Substitutions in a minibinder against a Clostridium DUF3892 domain-containing protein

Target sequence: MEENLKITKLVKQGGRIVGYELSNGHQIDKTAAVYMTKSGEITNVTLINNFDGSVGLAPYDKNLKDLPVIVIHS

Starting binder sequence: NNLSPEERAYQELLPYQERLKELHKRLKKAGGKERKKIKRQMKKVKKEVMKIIRKNGLDQEEVANEHLQFMQ

Co-folded model of the target and the binder:
Amino acid sequence: MEENLKITKLVKQGGRIVGYELSNGHQIDKTAAVYMTKSGEITNVTLINNFDGSVGLAPYDKNLKDLPVIVIHS
Amino acid sequence: NNLSPEERAYQELLPYQERLKELHKRLKKAGGKERKKIKRQMKKVKKEVMKIIRKNGLDQEEVANEHLQFMQ
Repeated sequence: MEENLKITKLVKQGGRIVGYELSNGHQIDKTAAVYMTKSGEITNVTLINNFDGSVGLAPYDKNLKDLPVIVIHS
Repeated sequence: NNLSPEERAYQELLPYQERLKELHKRLKKAGGKERKKIKRQMKKVKKEVMKIIRKNGLDQEEVANEHLQFMQ
């Protein structure tokens, strides 16, 4: 895939990241974000290992927690 | 000084972060069975960190970004 998408915002529910917003305005869940980073579609983050062994994302140029946050309620 | 809940959690995490840094340095030099032993020790420390994260309502991905940079 040749698209140059970026993670631009965090999507949180109950204080926890449940997804991300991309530079094209679409919101995706964590599984999709990992897949799209592996495929090279998302270019501003790398994969990291979380404490529980799951895979997360880390931006190259800033702290993850400094991204703007969209809070969803339910 | 009164600490916020988040600040208190990060203070609680500091000894574990230091332990992980030490184990990571040893892991880089280790081979064979010693690597497996060190990985088991790191897994135990990460489990304790997860307890602190959950207790304090933090997000593990944000904590990993902040406190596991040396391992990535």

All structures and binding effects described here were computed, not measured.

1. Introducing E62Y into the binder greatly lowered its predicted affinity. E62, in the third helix, had formed a salt bridge with target K12 and rested against target I17 and K65. With tyrosine, no reliable binding pose emerged, suggesting that a bulky ring fitted poorly here. The starting design remained the baseline.

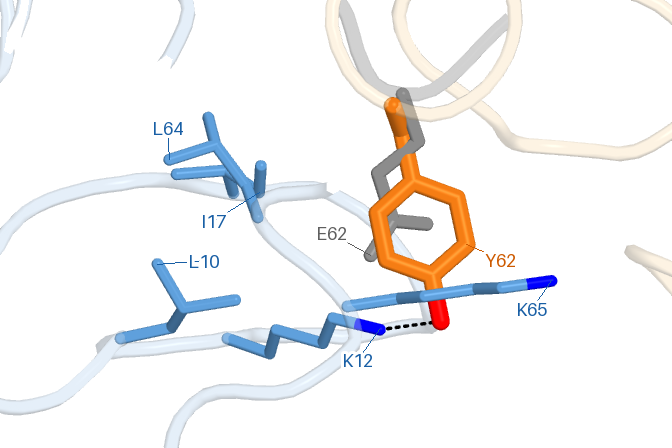
E62Y near target K12, I17 and K65, with the old side chain gray, the new one orange and target residues blue. Each close-up shows one of several predicted models, with close polar atoms joined by dashes; some don't hold up in repeat predictions, and the text doesn't count them.

2. Where V45I+K46R was made in the second helix, modelled affinity slipped, and the pair was dropped. Neither residue at binder position 45 touched the target consistently, and R46 lay against target F51 as K46 had. These contacts did not explain the decline.

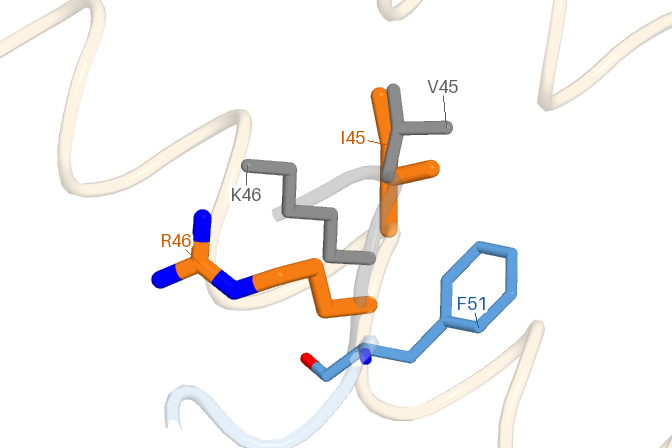
V45I+K46R near target F51.

3. Consider E62K, which was predicted to worsen binding sharply. The glutamate's salt bridge with target K12 gave way to an uncertain pose. A positive charge beside target K12 and K65 was probably repelled, and the baseline kept E62.

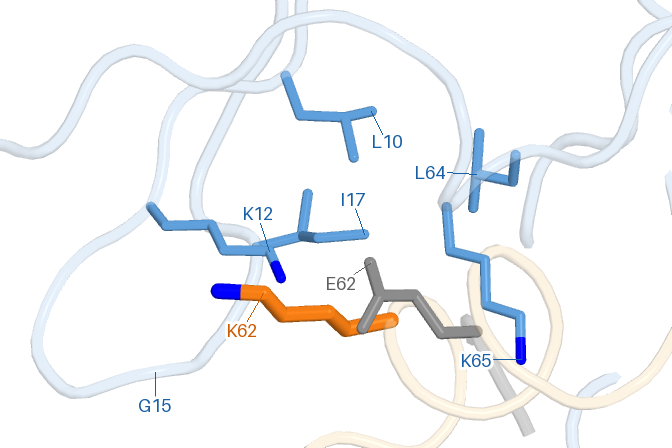
E62K, overlaid on the earlier design's pose, near target K12, I17 and K65.

4. Introducing M50A raised the binder's predicted affinity. M50, in the second helix, had touched target F51, whereas alanine touched both F51 and D52. Binder A64 gained contact with target N50, and binder H67 with F51, although binder Q60 lost its hydrogen bonds to F51 and D52. The smaller side chain may have let the helices settle differently around this target loop. The variant became the baseline.

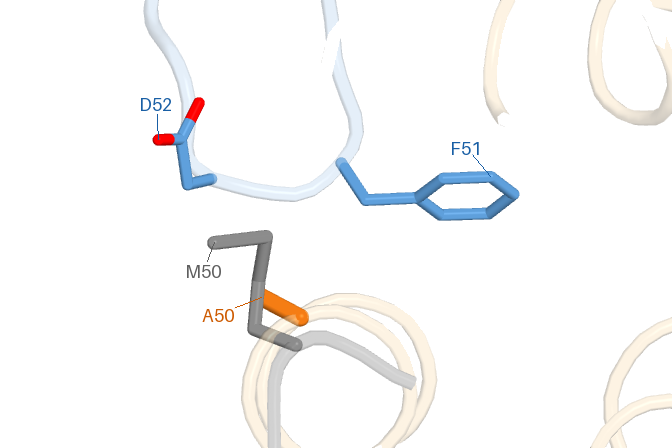
M50A beside target F51 and D52.

5. Where Y10R+Q69E was made, computed affinity climbed, and both substitutions joined the baseline. Neither position, in the first and third helices respectively, contacted the target steadily before or after. Binder M71 newly met target I48, but the cause of the gain was unclear, and neither substitution could be credited alone.

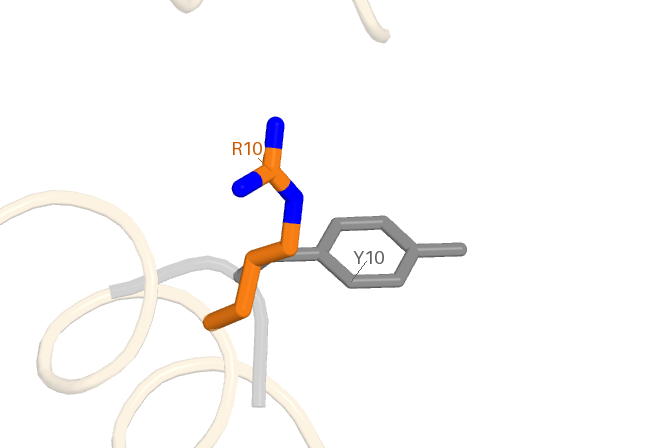
Y10R, with no target residue close enough to be drawn.

6. Consider E66D, which made predicted binding much worse and was discarded. E66, in the third helix, had only grazed target K65, yet with aspartate the complex could not be modelled reliably. So faint a contact hardly explained the result. Aspartate's weaker tendency to form helices may have contributed.

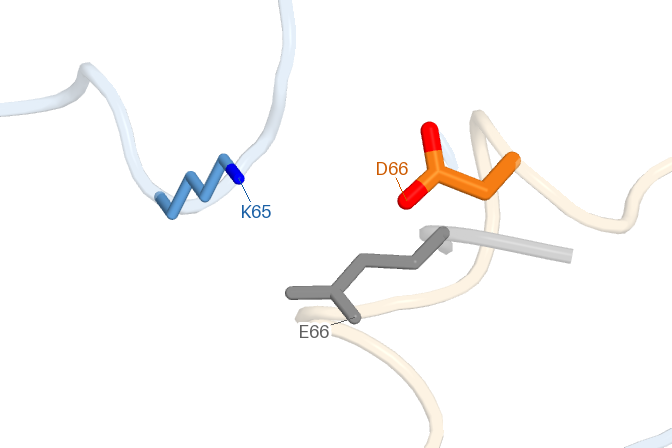
E66D near target K65.

7. Introducing A50M+N65Y greatly lowered predicted affinity. Binder A50 had touched target F51 and D52, while N65, in the third helix, had hydrogen-bonded to the backbone of target L57 and nestled against A58 and L64. The variant had no dependable pose and was set aside. Because the starting design had accommodated M50, crowding by tyrosine was the likelier cause, though it was not tested alone.

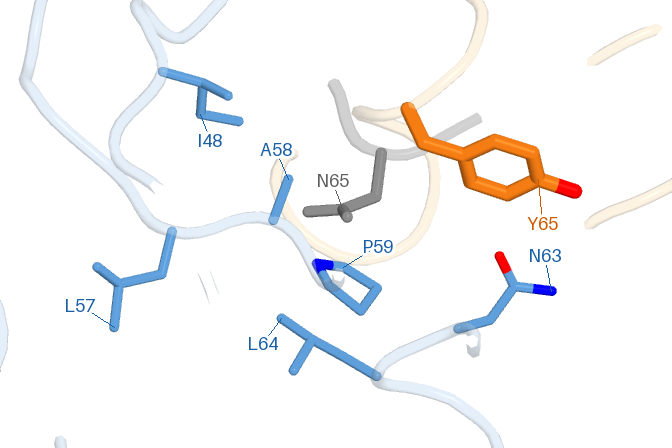
N65Y near target L57, A58 and L64.

8. Where L58F+D59R was made, in the loop before the third helix, modelled affinity fell steeply. Binder L58 had made no steady contact, but D59 had lain against target R16 and I17 and hydrogen-bonded to the I17 backbone. No convincing pose remained. An arginine next to target R16 may have been repelled, although the phenylalanine could also have disturbed the loop. Neither was kept.

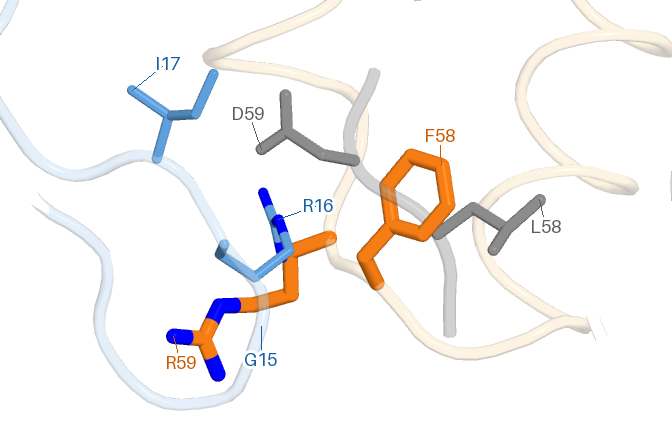
L58F+D59R, overlaid on the earlier design's pose, near target G15, R16 and I17.

9. Consider Q17F+H67F, which improved predicted binding. Binder position 17, in the first helix, had lacked steady contact and now reached target F51, while F67, in the third, touched F51 as histidine had. Binder L20 also joined this cluster, and Q60 regained a hydrogen bond to the target D52 backbone. A more complete hydrophobic pocket around F51 plausibly outweighed the contacts lost by binder L68 with target A58 and by binder M71 with target I48 and N50. The pair entered the baseline together.

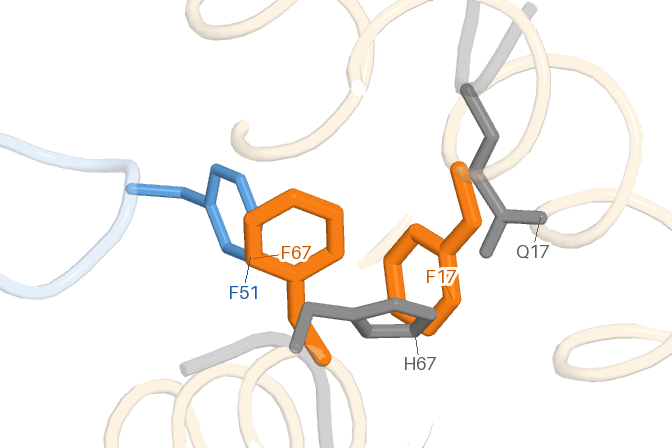
Q17F+H67F around target F51.

10. Introducing V49L+L58M left predicted affinity about the same. Leucine at binder position 49, in the second helix, met target F51 as valine had, consistent with a pocket that accepted either aliphatic residue. In the loop, L58 had by now formed a hydrogen bond through its backbone to target R16, which M58 only brushed. Binder Q60 also lost its bond to the target D52 backbone. The baseline was unchanged.

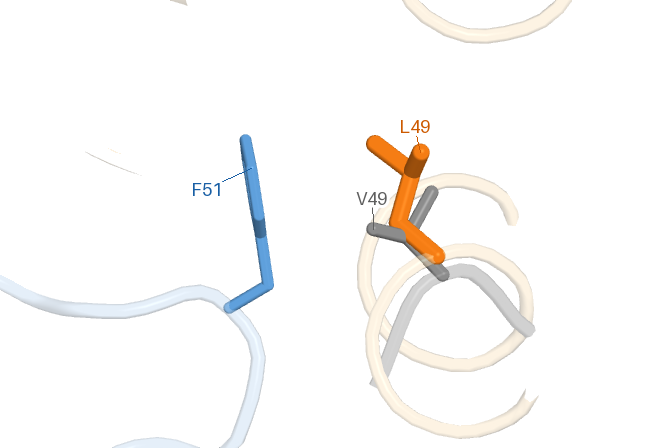
V49L beside target F51.

11. Where E62Q was made, computed affinity was roughly preserved. Glutamine gave up the salt bridge with target K12 and only skimmed K12, I17, L64 and K65, while binder E61 lost its hydrogen bond to the target L57 backbone. The negative charge therefore seemed dispensable. Taken with tyrosine and lysine, this suggested that position 62 needed a glutamate-sized side chain without positive charge. The baseline retained E62.

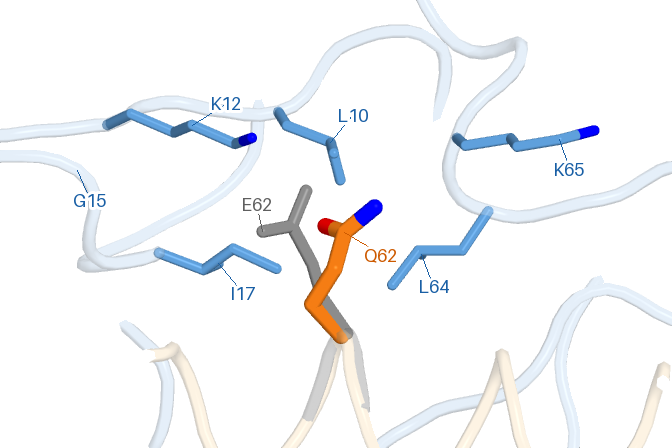
E62Q near target K12, I17, L64 and K65.

12. Consider A50W+E61V, which worsened predicted binding greatly and was not carried forward. Binder E61, early in the third helix, had formed a salt bridge with target K30, hydrogen-bonded to Y20 and the L57 backbone, and touched I17, G56 and L64. Short, nonpolar valine kept only the I17 contact. Binder W50 still touched target F51 and D52, while neighboring contacts shifted. Loss of the glutamate's network was the likeliest explanation, but tryptophan's bulk could have contributed.

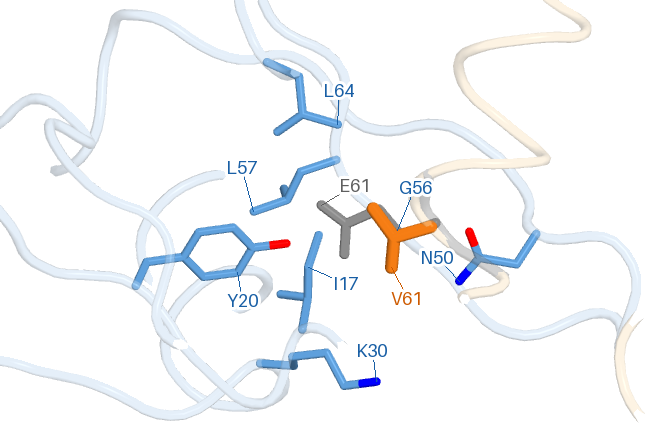
E61V among target I17, Y20, K30, L57 and L64.

13. Introducing G57Y into the binder's loop made little difference to predicted affinity. The glycine backbone had hydrogen-bonded to target R16, whereas tyrosine made only glancing contact with it. The ring appeared to be tolerated without finding a useful surface, and G57 stayed in the baseline.

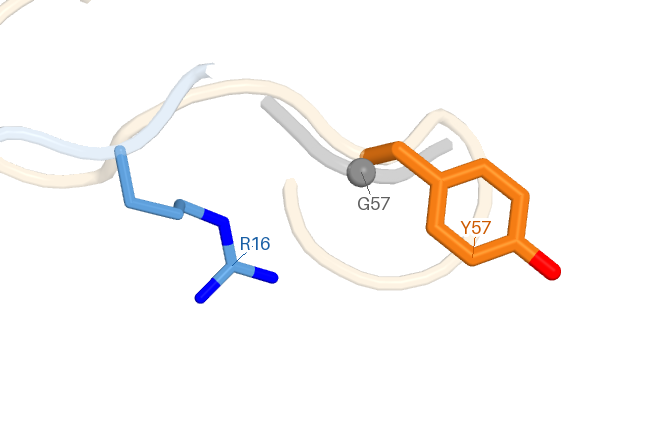
G57Y near target R16.

14. Where D59Y was made, modelled affinity dropped sharply. Aspartate had touched target R16 and I17 and bonded to the I17 backbone. Tyrosine instead touched G15 and R16 and bonded to the G15 backbone. Binder E61 and E62 both lost contact with target I17, and binder E69 lost a salt bridge with target K65, though binder A64 gained contact with F51. As trial 8 had also suggested, the small, acidic D59 probably helped seat the third helix, and it was retained.

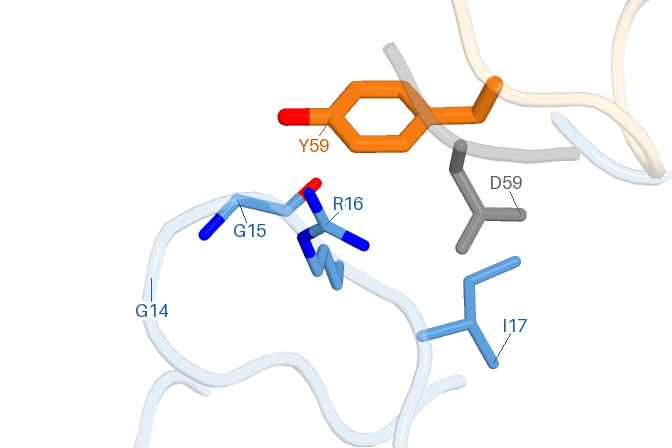
D59Y near target G15, R16 and I17.

15. Consider E69R, which left predicted binding essentially alone. In this baseline, E69, late in the third helix, touched target N63 and formed a salt bridge with target K65. Arginine lost the bridge but kept the N63 contact and added a hydrogen bond to it. The exchange may have balanced out, and the baseline kept E69.

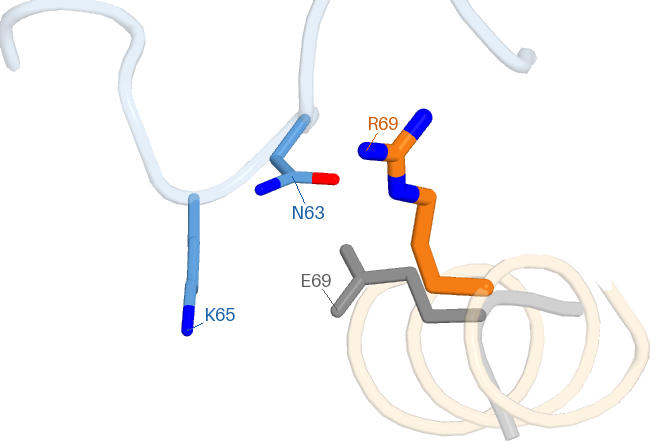
E69R near target N63 and K65.

16. Introducing N65V lowered the binder's predicted affinity. Valine still touched target A58 and L64, but its side chain could not replace asparagine's hydrogen bond to the target L57 backbone. Binder E69 also lost its salt bridge with target K65, while binder E61 and E62 gained contacts with target L57 and L64, respectively. Nonpolar contact apparently did not make up for the lost bonds, and N65 was retained.

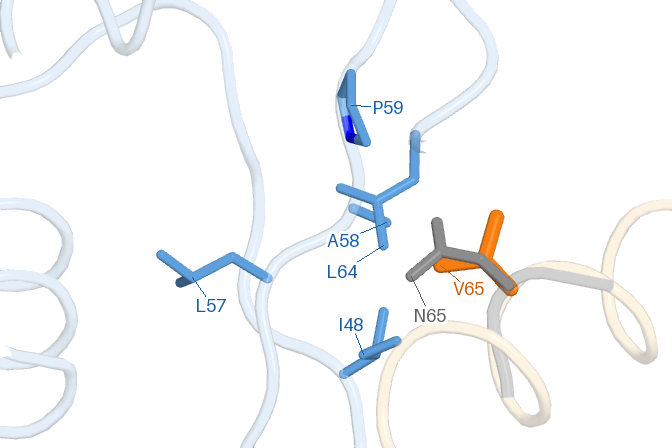
N65V near target L57, A58 and L64.

The best design was the baseline established in trial 9, carrying Y10R+Q17F+M50A+H67F+Q69E. It had a confidently modelled interface and was predicted to bind far better than the starting design.

Final binder sequence: NNLSPEERARQELLPYFERLKELHKRLKKAGGKERKKIKRQMKKVKKEVAKIIRKNGLDQEEVANEFLEFMQ

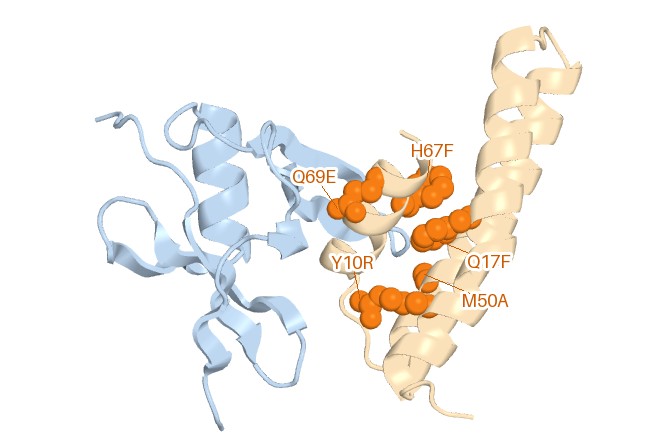
The final complex, with the target pale blue, the binder pale orange and side chains that differ from the start as orange spheres.

The predictions favored a largely hydrophobic pocket around target F51, formed by binder F17, L20, K46, V49, A50, I53, V63 and F67. Alanine was preferred to methionine at position 50, and the phenylalanines at 17 and 67 helped when introduced as a pair.

Beside this pocket, the predictions favored polar binder side chains that reached the target's strands: a small, acidic D59 at the I17 backbone, a long, acidic E61 at Y20, K30 and L57, and the amide of N65 at the L57 backbone. Binder position 62 accepted glutamate or glutamine, while positions 57 and 69 tolerated very different replacements without gain. The substitutions to avoid, by these computations, were tyrosine at 59 or 62, lysine at 62, valine at 65 and aspartate at 66. R46, R59, V61 and Y65 were also suspect, although each had been tried only alongside another substitution.